# Point mutations in a minibinder against a coil containing protein from an unclassified member of Caudoviricetes

The target is a coil containing protein from an unclassified member of Caudoviricetes; the sequence shown may be one domain of it.

Target sequence: MITVTLQQIKHARPCEGGWKKVLKANGGSKADFNKPFPLVSILDSNDLDDTLWVISSVKSMREHDEIWRKFSSWCALQNIDKISEYCSSEDYKLIVNWLETNDPDLRESAESAARSAAESAWSAAWSAARSAAESAAESAARSAARSAAWSARSAAESAWSAARSAWSAAESAQEKKLRDLLGGE

Starting binder sequence: MKKKKKKKKRAKSKKPIKAVAFLEKLFDNYEEPIDIAKIVKKQKKIVAELVEEEVELEEAEEEEEE

Backbone model:
Amino acid sequence: MITVTLQQIKHARPCEGGWKKVLKANGGSKADFNKPFPLVSILDSNDLDDTLWVISSVKSMREHDEIWRKFSSWCALQNIDKISEYCSSEDYKLIVNWLETNDPDLRESAESAARSAAESAWSAAWSAARSAAESAAESAARSAARSAAWSARSAAESAWSAARSAWSAAESAQEKKLRDLLGGE
Amino acid sequence: MKKKKKKKKRAKSKKPIKAVAFLEKLFDNYEEPIDIAKIVKKQKKIVAELVEEEVELEEAEEEEEE
């Protein structure tokens, strides 16, 4: 069970809103600032963001850096498929295996694989930018742009909604995973 | 006539840039000290932007198909 104290949190200079919540949950005006309490309880009294802030800001949390690396890797794994089209099958497996294990011996190969994938993605981005510049020189694009502007507003609203849903789903999944890692069962 | 490059070009114009950002951030967890709050926030932002780009791409392709 990973624990923290109110004194440790206060020393890290929390925002007023987050501080009031964690203080209230731990005794308020009668709180013992030196009494250890479970880090996982901050997910209940506050939220995921405040819990992550405590992990990053309280120096004793560095004793558990292996757990934080596991969490970070797990977050990346939830979305690694979004970059798979830029990886060879071998490079993708190297990246995934490293993310799954956090094995320092695999880091160099995973980093090389990620660099290769980034070069492929950058090349694709450059090709797209060059093609866009060529298309922008065409006068017929102005008529299509007016029609696209009406459609783009609807598309932008749909894309905003999807992005908001993805953000919310990610937060919910991340909270569940962190609770599991911190032993909140 | 619209070129297939134009359609393909628009469809992928920002997604590769966001993919580069994602790949570059994969190794931030080896920084000392690890700043998990910063790492997670950036990952969520990049993912949301990737989703936004994918939806815009899909809707643009449907409109062009008519």

No measured binding data enter this document: the structures, like the effects of every mutation, are computed predictions.

## K44→V

K44 lies in the binder's second helix. In the starting design, which serves as the first template, its charged end forms salt bridges with the target's D49 and E171, while its chain packs against W167, A170, E171 and Q174. Valine is shorter and carries no charge.

Annotation for K44→V: probably a much worse binder. The template is retained. The model no longer places residue 44 with confidence, so no new contacts can be read. A likely reason is that valine cannot pair with the two target acids.

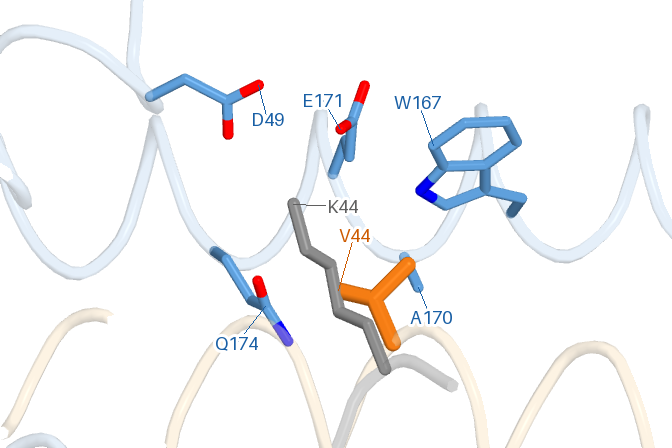
Close-up of K44→V with target residues D49, W167, A170, E171 and Q174; the old side chain is gray, the new one orange and the target blue. Dashes in these pictures mark polar contacts in a single prediction; a bond that most other predictions lack is treated as absent in the text.

## N29→Y

N29 sits near the end of the binder's first helix. Its backbone hydrogen-bonds to the target's R69, and its side chain packs on R69 and hydrogen-bonds to S73. The mutation exchanges a small polar side chain for a large aromatic one.

Judged against the template, N29→Y is predicted to confer diminished binding to the target, and it is not carried forward. Y29 still packs on R69 and adds S72, but both hydrogen bonds disappear. The added aromatic surface probably does not repay that loss.

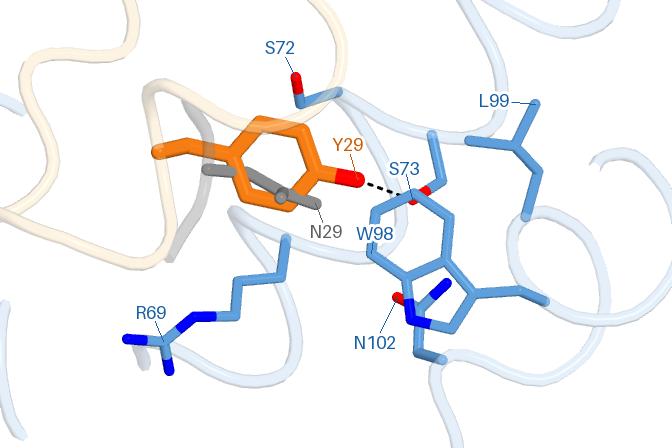
Close-up of N29→Y beside target residues R69, S72, S73 and W98.

## I36→A

I36 opens the second helix. Its side chain fills a largely hydrophobic site formed by the target's L52, I55, W68, F71 and S72, and its backbone hydrogen-bonds to S56. Alanine keeps the nonpolar character but removes most of the bulk.

Relative to the template, I36→A seems, in the model, to strongly disfavor complex formation with the target. The template stays as it was. Residue 36 has no reliable placement in the new prediction. The probable cause is size: a methyl group is too small to replace the contacts isoleucine makes here.

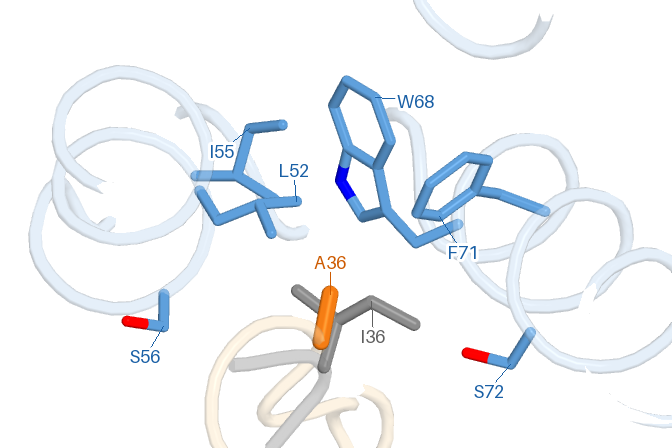
Close-up of I36→A with target residues L52, I55, S56, W68, F71 and S72.

## I36→L

The same position now receives leucine, again in place of the template's isoleucine. The contacts at stake are those just described: packing on L52, I55, W68, F71 and S72, plus the backbone hydrogen bond to S56. Leucine has the same number of carbons as isoleucine, with the branch placed differently.

Computed for I36→L: essentially unaltered binding to the target. The mutation is not adopted. L36 packs on L52, I55, W68 and F71, losing S72 and the bond to S56. Elsewhere, the binder's I17 reaches A125, and its E59 side chain hydrogen-bonds to the backbone of A155. Comparable hydrophobic bulk probably explains why leucine is tolerated where alanine is not.

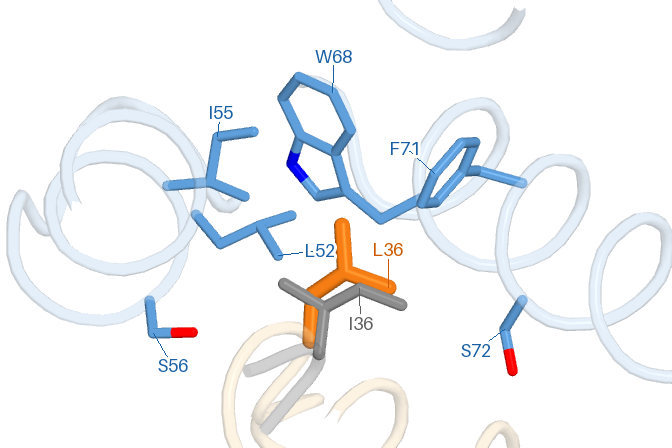
Close-up of I36→L with target residues L52, I55, S56, W68, F71 and S72.

## A19→Y

A19 lies midway along the first helix, where its small side chain packs on the target's Y86. Tyrosine brings an aromatic ring and a hydroxyl group to a position previously occupied by a single methyl.

Per the model, A19→Y probably lowers affinity for the target, and the template is kept. The new side chain is not confidently placed, so its contacts cannot be described. Crowding is a reasonable inference, given the large increase in size.

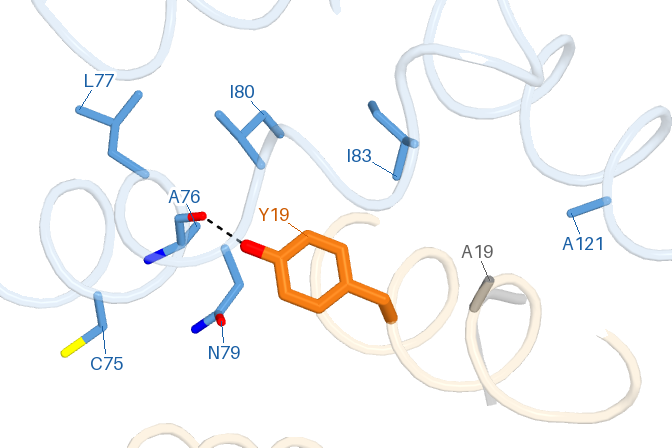
Close-up of A19→Y, with N79, I80, I83 and A121 among the target residues drawn.

## F27→M

F27 is on the first helix, packed on the target's W98, A110, E111 and A114. Methionine preserves a sizeable hydrophobic side chain but replaces the rigid ring with a flexible chain.

The F27→M variant is expected to keep roughly the affinity of the template, which remains in place. M27 still packs on W98 and E111 but loses both alanines, and the binder's L23 also loses A114. In partial exchange, N29 hydrogen-bonds to S72 and packs on W98. The retained hydrophobic character, together with these new contacts, may offset the losses.

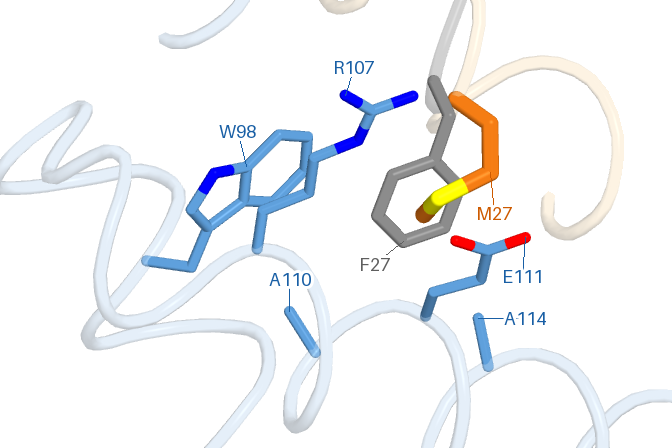
Close-up of F27→M with target residues W98, R107, A110, E111 and A114.

## L23→Y

L23, also on the first helix, packs on the target's I83, A114, A117 and A118, an entirely nonpolar set of neighbors. Tyrosine is larger than leucine and adds a polar hydroxyl.

Annotation for L23→Y: probably a much worse binder. The template does not change. No dependable position emerges for Y23. The likely difficulty is fitting a bulkier, partly polar side chain into a site lined by nonpolar residues.

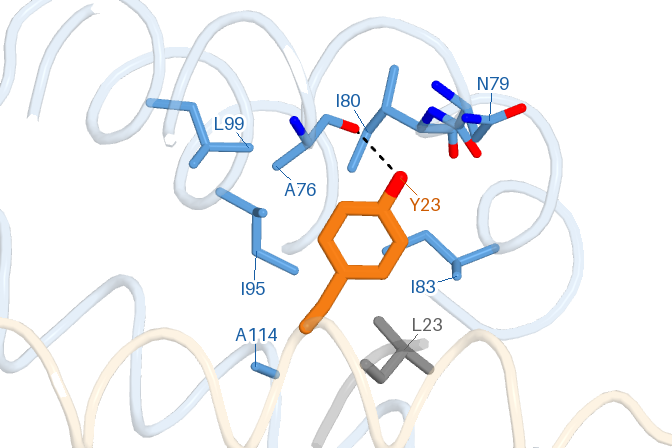
Close-up of L23→Y, with I80, I83, I95, L99 and A114 among the target residues drawn.

## K44→R

This mutation returns to position 44 of the second helix. The template's lysine forms salt bridges with the target's D49 and E171 and packs on W167, A170, E171 and Q174. Arginine keeps the positive charge and offers a broader group with more hydrogen-bonding capacity.

Judged against the template, K44→R is predicted to confer improved binding to the target, and it becomes the new template. R44 retains the D49 salt bridge and all the packing, loses the salt bridge to E171, and gains a hydrogen bond to Q174. The whole pose also shifts: I17 now packs on W122, V20 on I83 and F22 on C75, whereas K15 loses its salt bridge with E85 and P16 its packing on A121 and A124. Arginine's ability to combine charge pairing with hydrogen bonding probably helps, although the shift prevents a clean attribution.

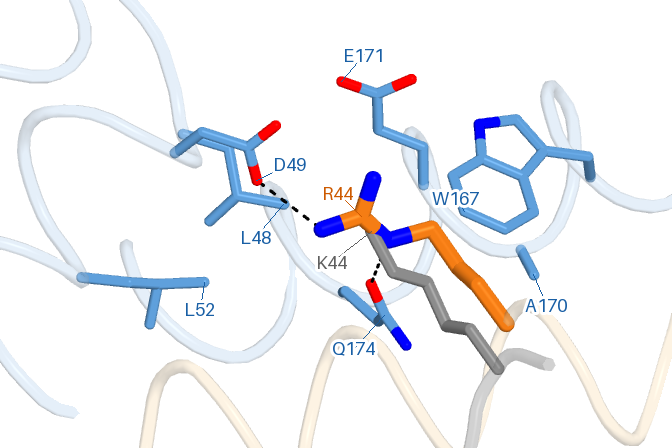
Close-up of K44→R with target residues L48, D49, L52, W167, A170, E171 and Q174.

## F22→W

In the new template, F22 on the first helix packs on the target's C75 and A76. Tryptophan remains aromatic but is larger.

Relative to the template, F22→W seems to disfavor complex formation with the target, according to the prediction. The K44→R design stays the template. W22 keeps both contacts, so the cost appears elsewhere: the binder's E24 loses its salt bridge with R115 and its packing on A118, and L26 loses S72. New contacts from P16 to A121, L23 to I80 and the Y30 side chain to the backbone of N102 do not appear to compensate. The larger ring may disturb its surroundings.

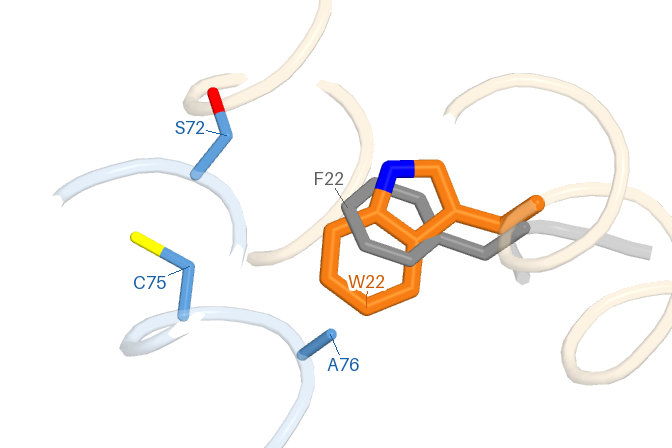
Close-up of F22→W with target residues S72, C75 and A76.

## L26→I

L26 is on the first helix and packs on the target's S72. Isoleucine matches it in size and hydrophobicity, differing in where the chain branches.

Computed for L26→I: practically unaltered binding to the target. The mutation is not carried forward. I26 packs on W98 instead of S72. One modest hydrophobic contact replaces another, which is consistent with the small effect.

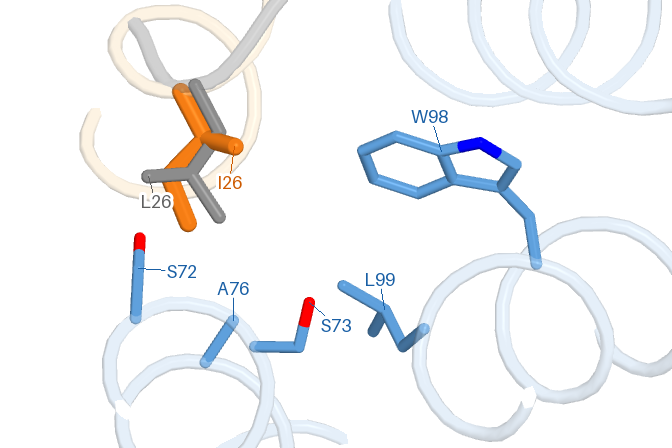
Close-up of L26→I, with S72, S73, W98 and L99 among the target residues drawn.

## E54→Q

E54 lies on the second helix and makes no steady contact with the target in the current template. Glutamine has nearly the same shape but no negative charge.

Per the model, E54→Q probably does not alter affinity for the target to any clear degree, and the template is unchanged. Q54 likewise makes no lasting contact. With no established interaction to lose, removing the charge has little evident consequence.

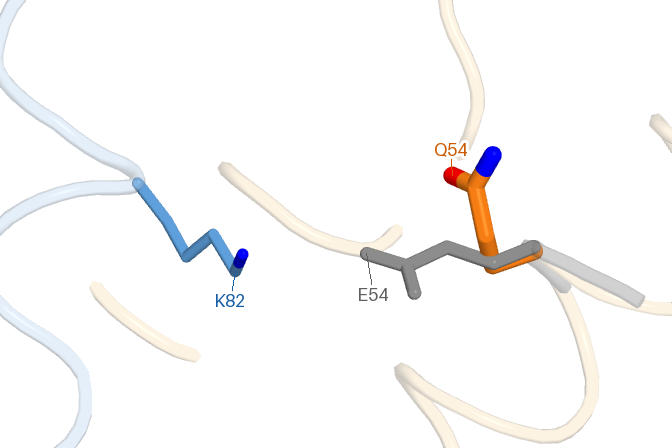
Close-up of E54→Q with target residue K82.

## E52→D

E52 is on the same helix, packing on the target's A159 and hydrogen-bonding to W160. Aspartate preserves the carboxylate but is one carbon shorter.

The E52→D variant is expected to lose much of its affinity for the target. The template therefore remains. Residue 52 no longer has a confident placement. Since the charge is conserved, the shorter reach is the likeliest explanation, though the size of the effect exceeds what these few contacts readily explain.

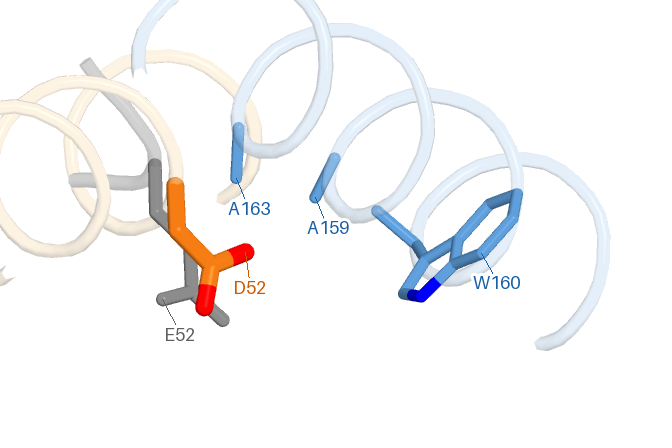
Close-up of E52→D with target residues A159, W160 and A163.

## V20→K

V20, on the first helix, packs on the target's I83 and A118. Lysine replaces a compact hydrophobic side chain with a long one ending in a positive charge.

Annotation for V20→K: probably a neutral change. The template is kept. K20 packs on A118 and W122, and the pose shifts. K15 gains a salt bridge with E85, and P16 gains A121 and A124, while I17 loses W122, F22 loses C75 and L23 loses I95. Lysine's long hydrocarbon portion can still pack against nonpolar residues, which may be why the charge is tolerated.

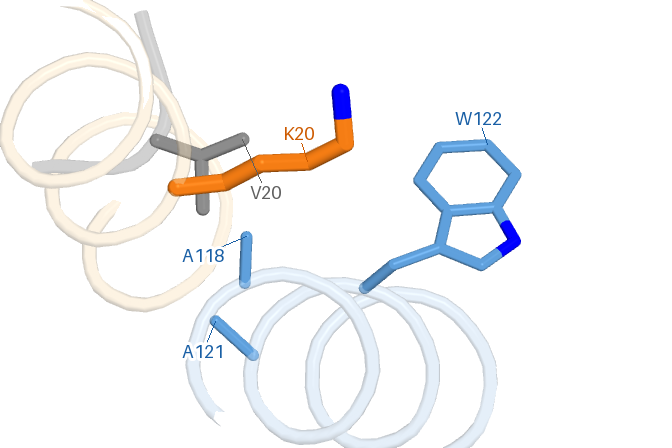
Close-up of V20→K, the old binder laid onto the new pose, with target residues A118, A121 and W122.

## K9→G

K9 belongs to the lysine-rich start of the first helix and has no steady target contact. Glycine removes the entire side chain and generally makes a helix more flexible.

Judged against the template, K9→G is predicted to confer no clear change in binding to the target, and it is not adopted. G9 also lacks a steady contact. The absence of an interaction at this position fits the result.

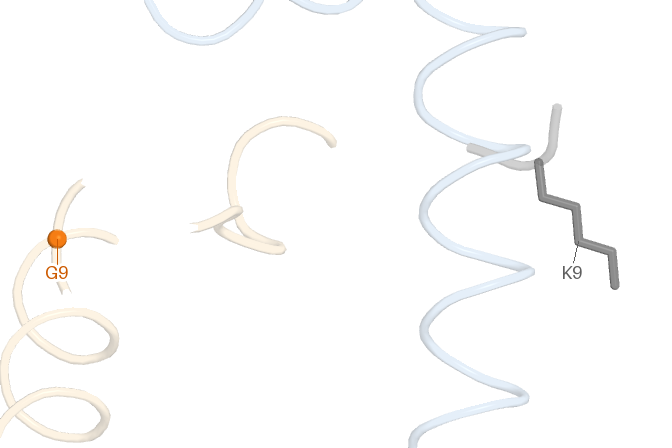
Close-up of K9→G, the old binder laid onto the new pose, with no target residue near enough to be drawn.

## E59→L

E59 lies toward the end of the second helix. Its side chain packs on the target's A155 and hydrogen-bonds to that residue's backbone and to S158. Leucine is hydrophobic and cannot form either hydrogen bond.

Relative to the template, E59→L seems to leave predicted complex formation with the target largely unaffected, and the template stands. L59 keeps only the packing on A155. Hydrophobic contact with alanine may balance the lost polar interactions.

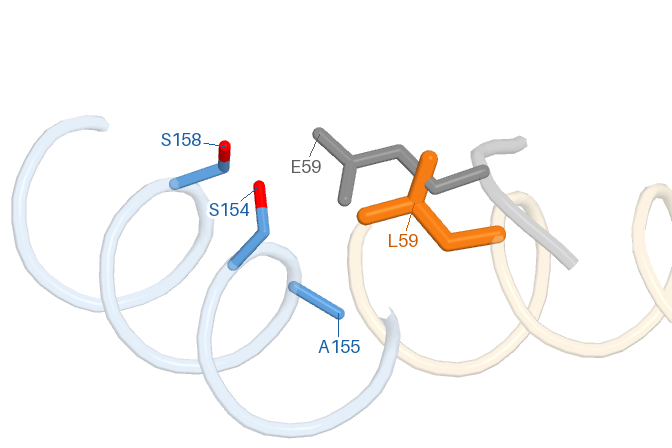
Close-up of E59→L with target residues S154, A155 and S158.

## P16→A

P16 sits within the first helix and packs on the target's Y86. Alanine is smaller and, unlike proline, suits the interior of a helix.

Computed for P16→A: much tighter binding to the target. The mutation joins K44→R in the template. A16 still packs on Y86. Toward the start of the helix, K6 now packs on S131, R10 on A132, and K12 forms a salt bridge with E85; V20 loses I83. A more regular helix could help that segment reach the target, but this remains an inference.

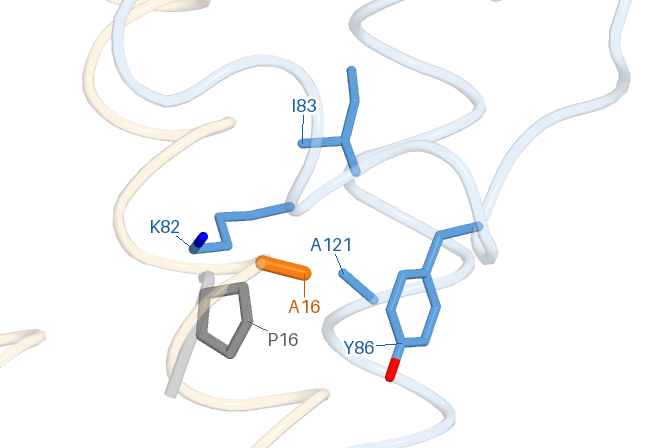
Close-up of P16→A with target residues K82, I83, Y86 and A121.

## The final design

The best design carries K44→R and P16→A, and is predicted to bind far better than the starting design.

Final binder sequence: MKKKKKKKKRAKSKKAIKAVAFLEKLFDNYEEPIDIAKIVKKQRKIVAELVEEEVELEEAEEEEEE

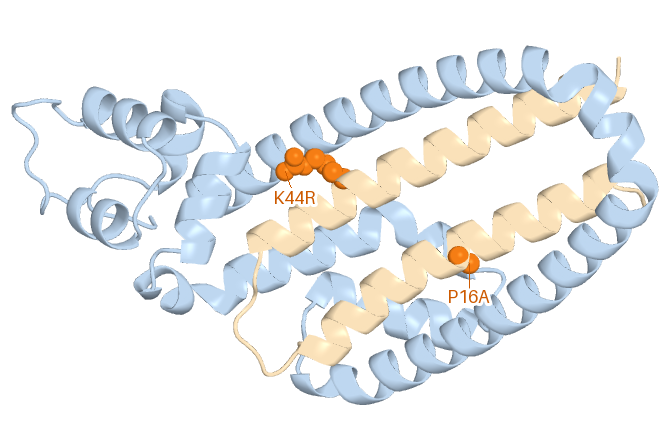
The whole final complex, with the target pale blue, the binder pale orange and the side chains that differ from the start shown as orange spheres.

## What this target wants from a binder

The predictions favor two binder helices that place hydrophobic side chains against the target's nonpolar surfaces, with polar contacts at selected points. Position 36 needs a branched side chain of isoleucine or leucine size; alanine is too small. Position 23 favors leucine over tyrosine, and position 22 phenylalanine over tryptophan. Position 27 accepts phenylalanine or methionine, and position 26 leucine or isoleucine.

Position 44 calls for a long, positively charged side chain near D49 and E171, with arginine preferred to lysine and valine best avoided. Position 52 favors glutamate over the shorter aspartate, and position 29 asparagine over tyrosine. Alanine is preferred to tyrosine at position 19 and to proline at position 16.

Elsewhere there is more freedom. Position 20 tolerates valine or lysine, position 59 glutamate or leucine, and positions 9 and 54 show little sensitivity to the single changes examined. For this target, the predictions therefore advise against oversized aromatics at the tested first-helix positions, lost bulk at position 36 and lost charge at position 44.